Substitutions in an antibody Fv designed against a DprA winged helix domain-containing protein

The target is a DprA winged helix domain-containing protein from a Thermoprotei archaeon, possibly a single domain of it.

Target sequence: MIDPLKLLNTLHSLSAVDEARAVSLNQLSRILGVDPRELEEPLHILHAMEYVIIKGTRVYLSELGILKISSTFC

Starting Fv, numbered sequentially along each chain: VH: EVQLVESGAEVKKPGSSVKVSCKASGGTFKLYGVTWVRQAPGQGLEWVGGFDIITGRANYAQKFQGRVTITADESTSTAYMELTSLTSEDTAVYYCARVNILTGGAADPWGQGTLVTVSS VL: DIQLTQSPSSLSASVGDRVTITCQASQDNEDNINWYQQKPGKAPNLLIYDDDSEYTGVPSRFRGSGSGTDFTFTISSLQPEDIATYYCQQYPSGPTTFGQGTRLEIK

Co-folded model of the target and the binder:
């Protein structure tokens, strides 16, 4: 399983911070060089923690997710 | 890898109830949803109900409203479907499947199915 | 409520043939269409999520396409192991919907 914090940081690096910039599971898997199924559990964890928003089949950071990244890297 | 294992086949009389279990091994339903789909002999797939990923609530096909209850126990990674007031028309294989919100509600994996036979 | 209509209801084809199955939604909700394969005596199996067979790890001969209300599933070169019933599925807000199925046989 990919570290959920690494995945959160990856979404931030992609500027996936609103619906217009949301990314799909397949886009993330290509960028990270992993099977898309390896990303399912970490993304579901981030969704359960409310750090990401899922719209259709695409994912982007919530405001809480952005704040979580800011607090980790300060 | 997640596998879903359903409870064993059941033979029921009309008017009774059945409760089918669906246990996830190697994973959980907590971060996903569950759906129940039945298939009468020689027929297609018919959705019974499941968890609505967006609201986190159970949702049922209108045909089964009032007769079906779907629950889950997160601590044991087990989902249940109870269907009441059985008739011979409820004879079917009942499948559970895990619902993935990241794939637009696609069902994967599926349980092996539970045959419920309703006869007098 | 969305209804999914599959065509044809059954189909016979020879090994090596290109097979096309259609799925028509009663309205355009911009939802995904997923495709399932069910072999006799087995549970259904997710074959295509959206248009992406790589996600499911299935052979590349299986393809999904389409938009709006009209969706297709294609087997580019039919193999003997592809005997099955195929279902389309759409997940609208609320209840999910399956097509009535297409039974595929080898001539």

All structures and effects on binding are computational predictions, not measurements.

The first candidate changes light Glu54 to Leu in CDR-L2, where the glutamate only grazes target Arg30. The variant's predicted grip on the target is looser than before. It has no reliable modelled placement, and so marginal a contact does little to explain the loss.

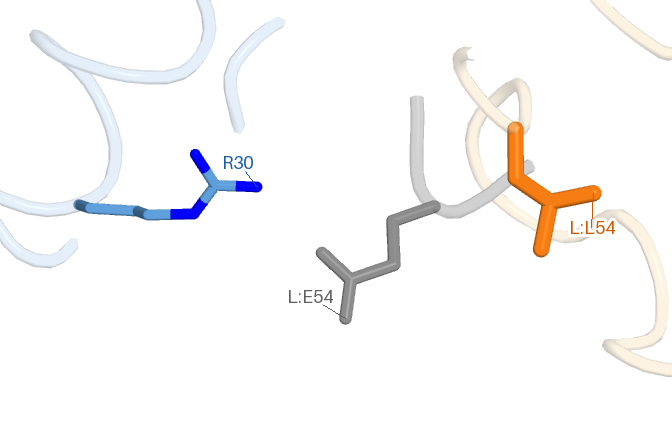
Light Glu54 to Leu near target Arg30, overlaid on the earlier pose, with the old side chain gray, the new one orange and target residues blue. Only one of the repeated predictions is pictured each time, with dashes for its possible hydrogen bonds; the discussion ignores those that don't recur across predictions.

The next candidate combines heavy Leu31 to Val, heavy Leu102 to Thr and light Asn32 to Ser. Leu31, in CDR-H1, rests on target His44 and Ile45, with a backbone hydrogen bond to His44. Leu102, in CDR-H3, packs against target Glu40, Leu43, His44 and Ile54, while Asn32, in CDR-L1, brushes target Thr57. Here the combination lowers predicted binding. The pose is uncertain, and no single substitution can be blamed.

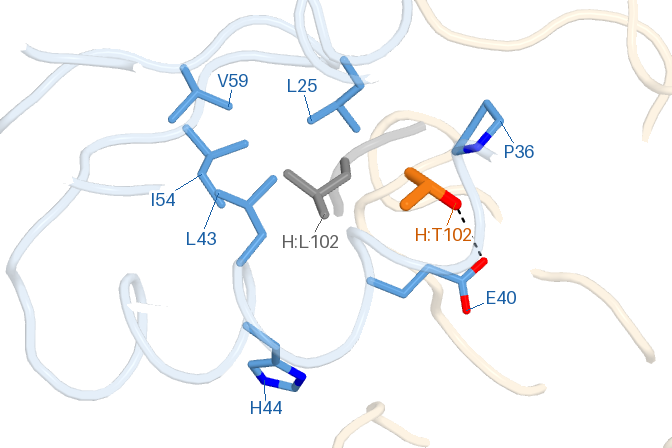
Heavy Leu102 to Thr among target Leu25, Glu40, Leu43, His44 and Ile54.

Heavy Leu102 to Thr returns, now with heavy Gly33 to Pro and light Asn32 to Thr. Gly33 has no stable target contact, and the other two positions start as before. In silico, affinity improves over the running best, and all three substitutions are carried forward. The pose shifts: heavy Thr102 sits against target Leu25, Glu40 and Leu43, light Thr32 meets target Gly56, and heavy Pro33 grazes target His44. Heavy Thr28 and Tyr32 gain hydrogen bonds to target Glu41 and Glu40, respectively, while heavy Asn100 loses its bond to His44. Proline may stiffen CDR-H1 in a useful shape, but the credit belongs to the set.

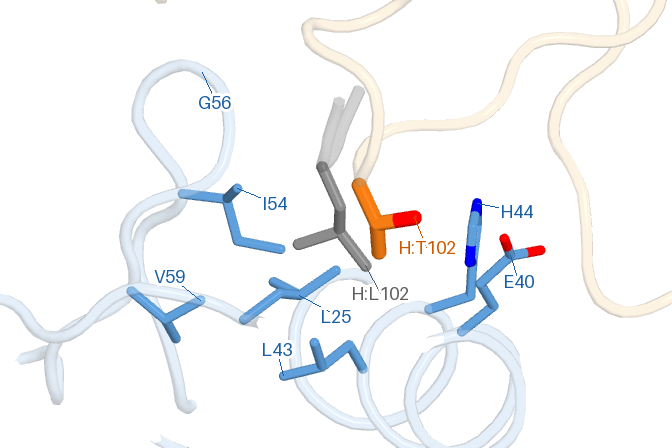
Heavy Leu102 to Thr with target Leu25, Glu40, Leu43 and His44.

Both new threonines are then replaced, heavy Thr102 to Tyr and light Thr32 to Leu. The first lies against target Leu25, Glu40 and Leu43, the second against target Gly56. The variant is predicted to be much less able to bind the target. No dependable pose emerges; either larger side chain may crowd a closely fitted site.

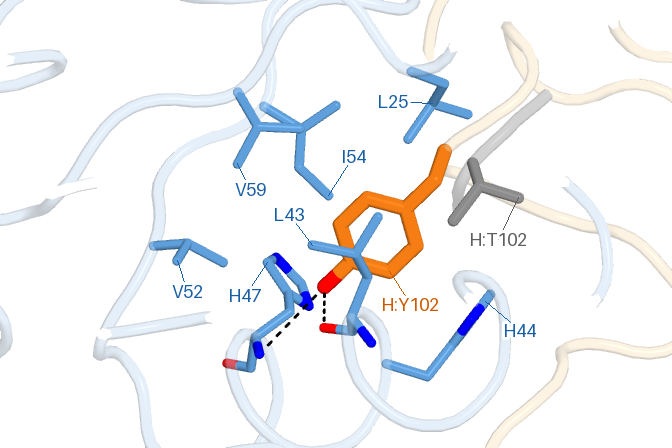
Heavy Thr102 to Tyr amid target Leu25, Leu43, His44, His47 and Ile54.

Another candidate joins heavy Thr28 to Asp, heavy Ile101 to Tyr and light Thr32 to Pro. Thr28 hydrogen-bonds to target Glu41, and Thr32 touches target Gly56. Ile101, in CDR-H3, packs on target His44, His47 and Ile54, and its backbone bonds to His44. The predicted effect on binding is detrimental. With the placement unresolved, repulsion between Asp28 and target Glu41 and the bulk of Tyr101 are both possible causes.

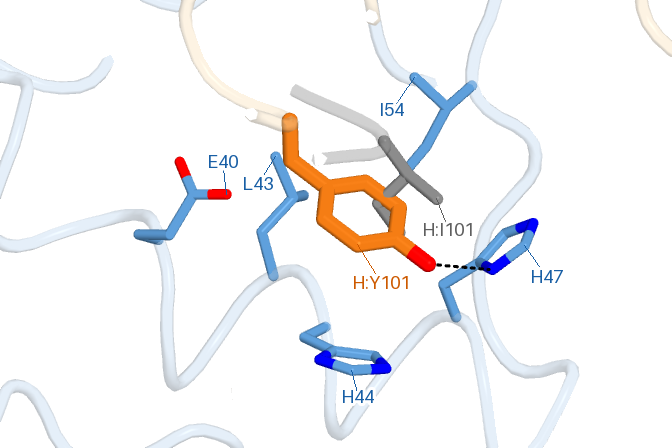
Heavy Ile101 to Tyr beside target His44, His47 and Ile54.

Three heavy substitutions follow: Leu31 to Phe, Ile54 to Glu and Asn100 to Tyr. Leu31 now packs on target Glu41 and Ile45, Ile54 in CDR-H2 covers target Ile45 and Ala48, and Asn100 in CDR-H3 hydrogen-bonds to target Glu40. The modelled grip is about as tight as before, and the running best stands. In a shifted pose, Phe31 adds contact with target His44, Glu54 reaches target Lys55 and the backbone of Gly56, and Tyr100 lies against target Arg37 and Glu40. Heavy Thr28 and Tyr32 lose their hydrogen bonds to the target glutamates, so new packing seems to offset lost polar contacts.

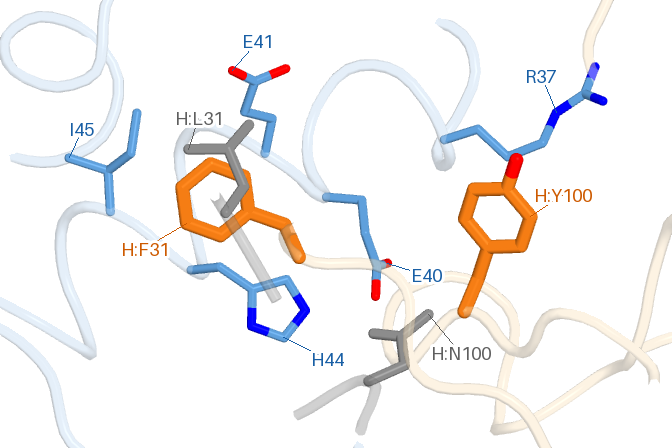
Heavy Leu31 to Phe and Asn100 to Tyr with target Arg37, Glu40, Glu41, His44 and Ile45.

Heavy Tyr32 to Gln is paired with heavy Ile101 to Ser. Tyr32 hydrogen-bonds to target Glu40 and lies against target His44, while Ile101 covers target His44, His47 and Ile54. Here the pair sharply lowers predicted binding. The model finds no convincing placement, plausibly because both substitutions strip nonpolar surface from around His44.

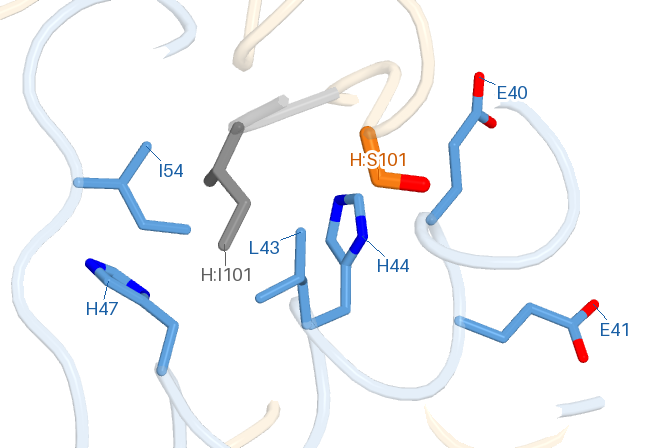
Heavy Ile101 to Ser near target His44, His47 and Ile54, overlaid on the earlier pose.

Heavy Tyr32 to Asn comes with heavy Gly104 to His and light Ser93 to Gly. Besides the Tyr32 contacts with target Glu40 and His44, these positions supply a backbone-to-backbone hydrogen bond from Gly104 to target Gly56 and a faint touch from Ser93 in CDR-L3 on target Lys55. In silico, affinity declines steeply relative to the running best. The pose is undetermined. Asparagine lacks the ring and reach of tyrosine, and histidine may obstruct the close backbone approach that glycine allows.

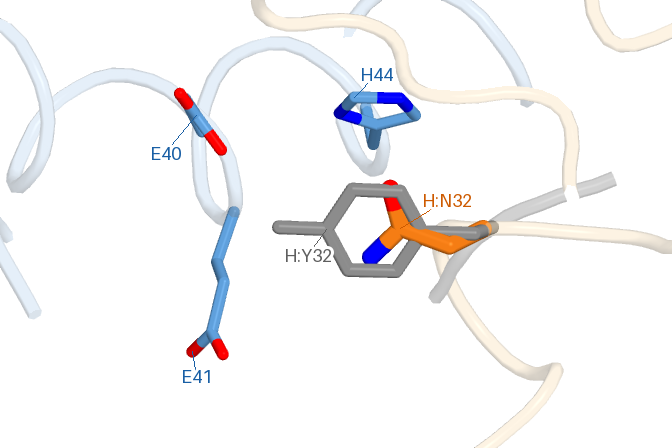
Heavy Tyr32 to Asn near target Glu40, Glu41 and His44, overlaid on the earlier pose.

Heavy Ile101 to His is tested alone, replacing the aliphatic side chain that rests on target His44, His47 and Ile54. The variant is expected to be far less able to bind. No credible pose is obtained, but the loss is traceable to this position. Together with the tyrosine and serine candidates, it suggests that the site prefers a nonpolar aliphatic group to a ring or a small polar one.

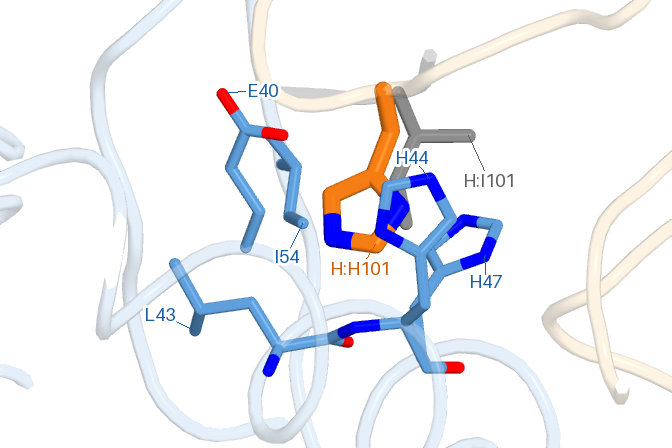
Heavy Ile101 to His near target His44, His47 and Ile54, overlaid on the earlier pose.

The next candidate carries heavy Leu31 to His, heavy Asn100 to Tyr and light Tyr91 to Ser. Leu31 touches target Glu41 and Ile45, Asn100 bonds to target Glu40, and Tyr91 makes no lasting contact. The computed effect on binding is roughly neutral, and the substitutions are not kept. The pose moves, with His31 against target Glu41 and His44, Tyr100 against target Arg37 and Glu40, and Ser91 still uninvolved. As in the earlier Tyr100 candidate, heavy Thr28 and Tyr32 give up their hydrogen bonds, suggesting an alternative fit of similar quality.

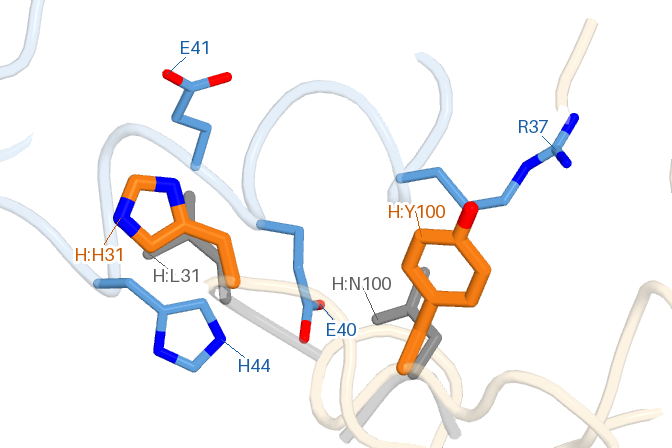
Heavy Leu31 to His and Asn100 to Tyr with target Arg37, Glu40, Glu41 and His44, the old binder overlaid on the new pose.

Light Asp50 to Leu alters a CDR-L2 residue that lies against the target loop at Gly56 and Thr57 and hydrogen-bonds to Thr57. The predicted grip is much looser than before. The variant cannot be placed with confidence. Leucine is close to aspartate in size, but its side chain cannot hydrogen-bond, which probably costs the light chain an anchor.

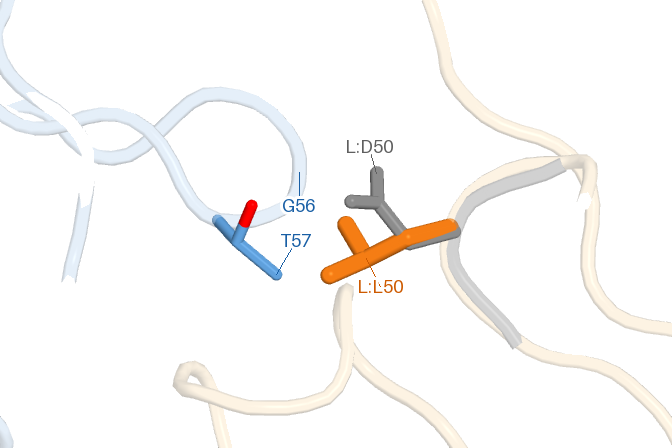
Light Asp50 to Leu near target Gly56 and Thr57, overlaid on the earlier pose.

Heavy Tyr32 to Asp, on its own, replaces the residue spanning target Glu40 and His44. Here the substitution greatly lowers predicted binding, and the pose is again unresolved. Aspartate could be repelled by target Glu40 and Glu41, but the neutral glutamine and asparagine candidates fare poorly too. The shared cause is more likely loss of the aromatic ring and its hydroxyl.

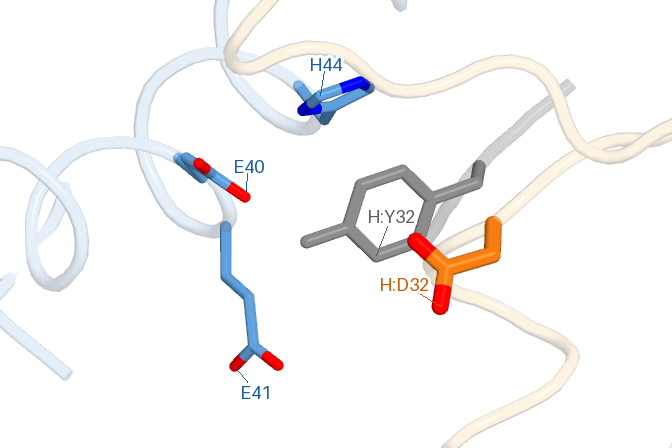
Heavy Tyr32 to Asp near target Glu40, Glu41 and His44, overlaid on the earlier pose.

Heavy Leu31 to Val is now tried singly, shortening the side chain that packs on target Glu41 and Ile45. In silico, affinity improves, and this variant becomes the running best. Val31 keeps those contacts and adds target His44. Heavy Lys30 forms a salt bridge with target Glu41 as the Thr28 hydrogen bond disappears, and heavy Ile54 reaches target His44. The compact valine may let the loops settle more closely on the helix. Its earlier appearance in a weaker candidate suggests that the benefit depends on the accompanying residues.

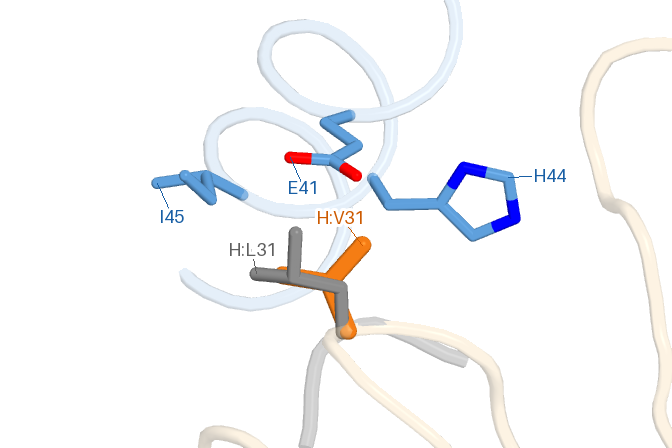
Heavy Leu31 to Val against target Glu41, His44 and Ile45.

Heavy Ile54 to Leu and heavy Ile101 to Leu are then made together. The former isoleucine covers target His44, Ile45 and Ala48, the latter target His44, His47 and Ile54. The variant is predicted to be better able to bind, and both leucines are retained. Leu54 preserves its position's contacts, while Leu101 keeps the histidine packing and backbone bond but leaves target Ile54. Heavy Thr28 regains its bond to target Glu41, the heavy Lys30 salt bridge is lost, and light Tyr49 meets target Thr57. Altered branching may refine the fit while preserving aliphatic character, though the contacts do not clearly explain the gain or separate the two substitutions.

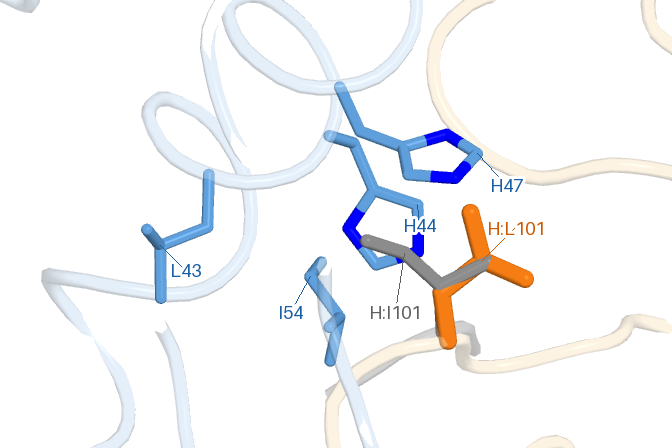
Heavy Ile101 to Leu with target Leu43, His44, His47 and Ile54.

The following candidate pairs heavy Thr55 to Arg, in CDR-H2, with heavy Asn100 to Ser. Thr55 rests on target Ala48, and Asn100 bonds to target Glu40. The predicted effect on binding is detrimental. Arg55 adds hydrogen bonds to the backbone of target His47 and Ala48, and Ser100 still bonds to Glu40. However, heavy Tyr32 loses its bond to Glu40, the heavy Leu101 backbone switches from target His44 to Glu40, and heavy Thr102 leaves target Leu43. This central rearrangement may outweigh the additions at the edge.

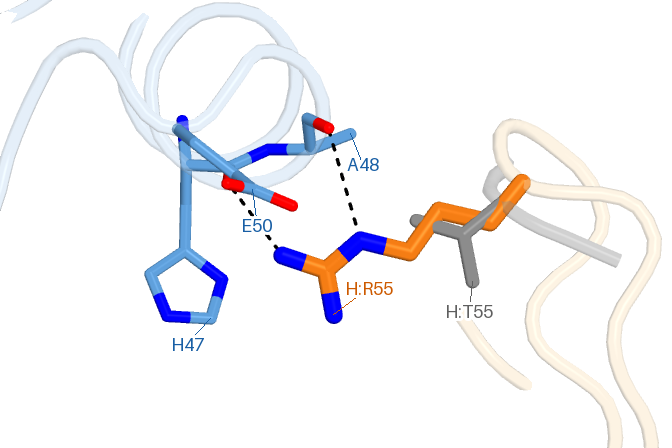
Heavy Thr55 to Arg beside target His47, Ala48 and Glu50.

Heavy Asn100 to Asp is combined with light Asp31 to Thr and light Thr32 to Glu. Asn100 bonds to target Glu40, Asp31 has no consistent contact, and Thr32 now only skims target Gly56. The modelled grip is far looser than before. No trustworthy pose results. Aspartate would put a negative charge next to Glu40, a plausible penalty, although the light substitutions may also contribute.

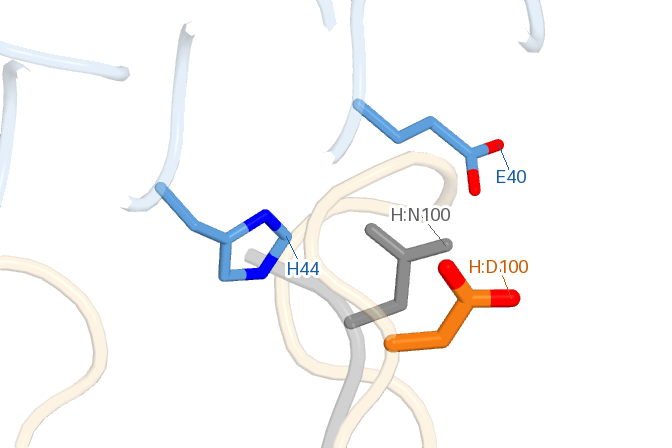
Heavy Asn100 to Asp near target Glu40 and His44, overlaid on the earlier pose.

Heavy Thr55 to Arg and heavy Asn100 to Ser recur with light Asp31 to Thr. The original residues touch target Ala48, target Glu40 and nothing consistently, respectively. Here the set markedly lowers predicted binding. Arg55 bonds to the backbone of target His47, Ser100 holds Glu40, and the same central contacts are lost as with the heavy pair alone. The larger decline points to light Thr31, but it makes no stable target contact, so the reason is unclear.

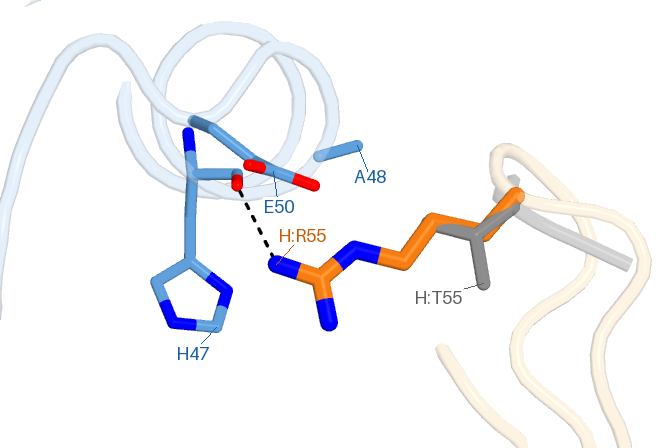
Heavy Thr55 to Arg with target His47, Ala48 and Glu50.

Heavy Thr55 to Arg is also tested with heavy Arg57 to Thr and light Asp52 to Ser. Thr55 touches target Ala48, Arg57 forms a salt bridge with target Glu50, and Asp52 has no persistent contact in this pose. In silico, affinity is about on par with the running best, which is kept. Arg55 stays on Ala48, bonds to its backbone and takes over the salt bridge, while heavy Thr57 and light Ser52 make no steady contact. One arginine apparently stands in for the other. This also hints that Ser100 contributes to the earlier losses with Arg55.

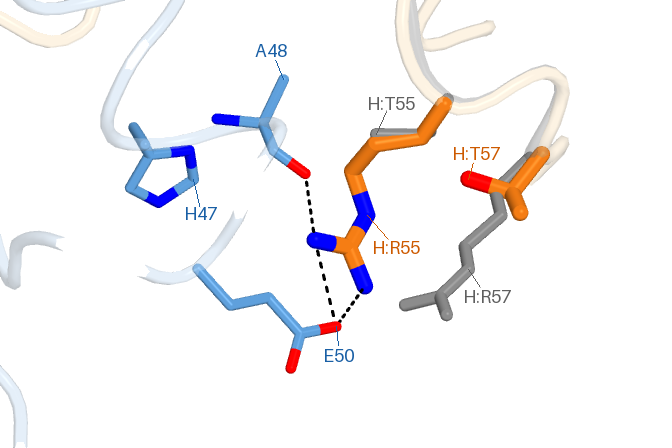
Heavy Thr55 to Arg and Arg57 to Thr near target His47, Ala48 and Glu50.

The best design overall carries heavy Val31, Pro33, Leu54, Leu101 and Thr102 with light Thr32. Its predicted binding is far better than that of the starting Fv, and its interface is modelled with moderate confidence.

Final sequence: VH: EVQLVESGAEVKKPGSSVKVSCKASGGTFKVYPVTWVRQAPGQGLEWVGGFDILTGRANYAQKFQGRVTITADESTSTAYMELTSLTSEDTAVYYCARVNLTTGGAADPWGQGTLVTVSS VL: DIQLTQSPSSLSASVGDRVTITCQASQDNEDTINWYQQKPGKAPNLLIYDDDSEYTGVPSRFRGSGSGTDFTFTISSLQPEDIATYYCQQYPSGPTTFGQGTRLEIK

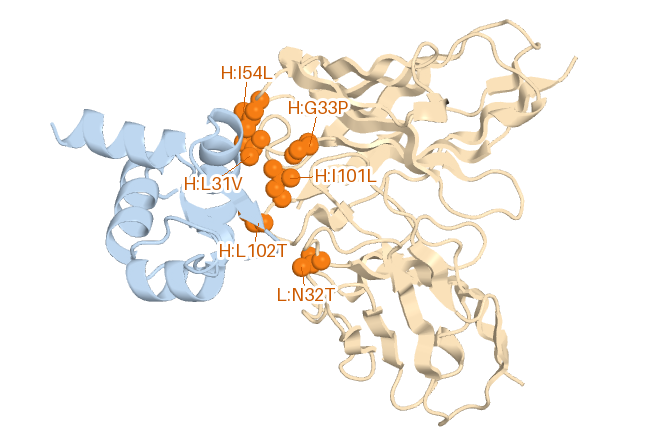
The final complex, with the target pale blue, the binder pale orange and side chains that differ from the start as orange spheres.

The predictions favor a binder centered on the target helix from Glu40 to Ala48, with compact aliphatic side chains around His44: valine at heavy 31 and leucine at heavy 54 and 101. Threonine at heavy 102 fits against target Leu25, Glu40 and Leu43. The target's Glu40 and Glu41 suit neutral hydrogen-bond donors, namely heavy Thr28, Asn100 and especially Tyr32, whose ring also covers His44. Target Glu50 pairs with an arginine at heavy 57 or 55. The target loop at Gly56 and Thr57 is held by the backbone of heavy Gly104 and by light Tyr49 and Asp50.

The predictions most clearly disfavor histidine at heavy 101, aspartate at heavy 32 and leucine at light 50. Combined substitutions also caution against other replacements of heavy Tyr32, serine or tyrosine at heavy 101, bulky rings at heavy 102 or 104, and acidic side chains facing target Glu40 and Glu41.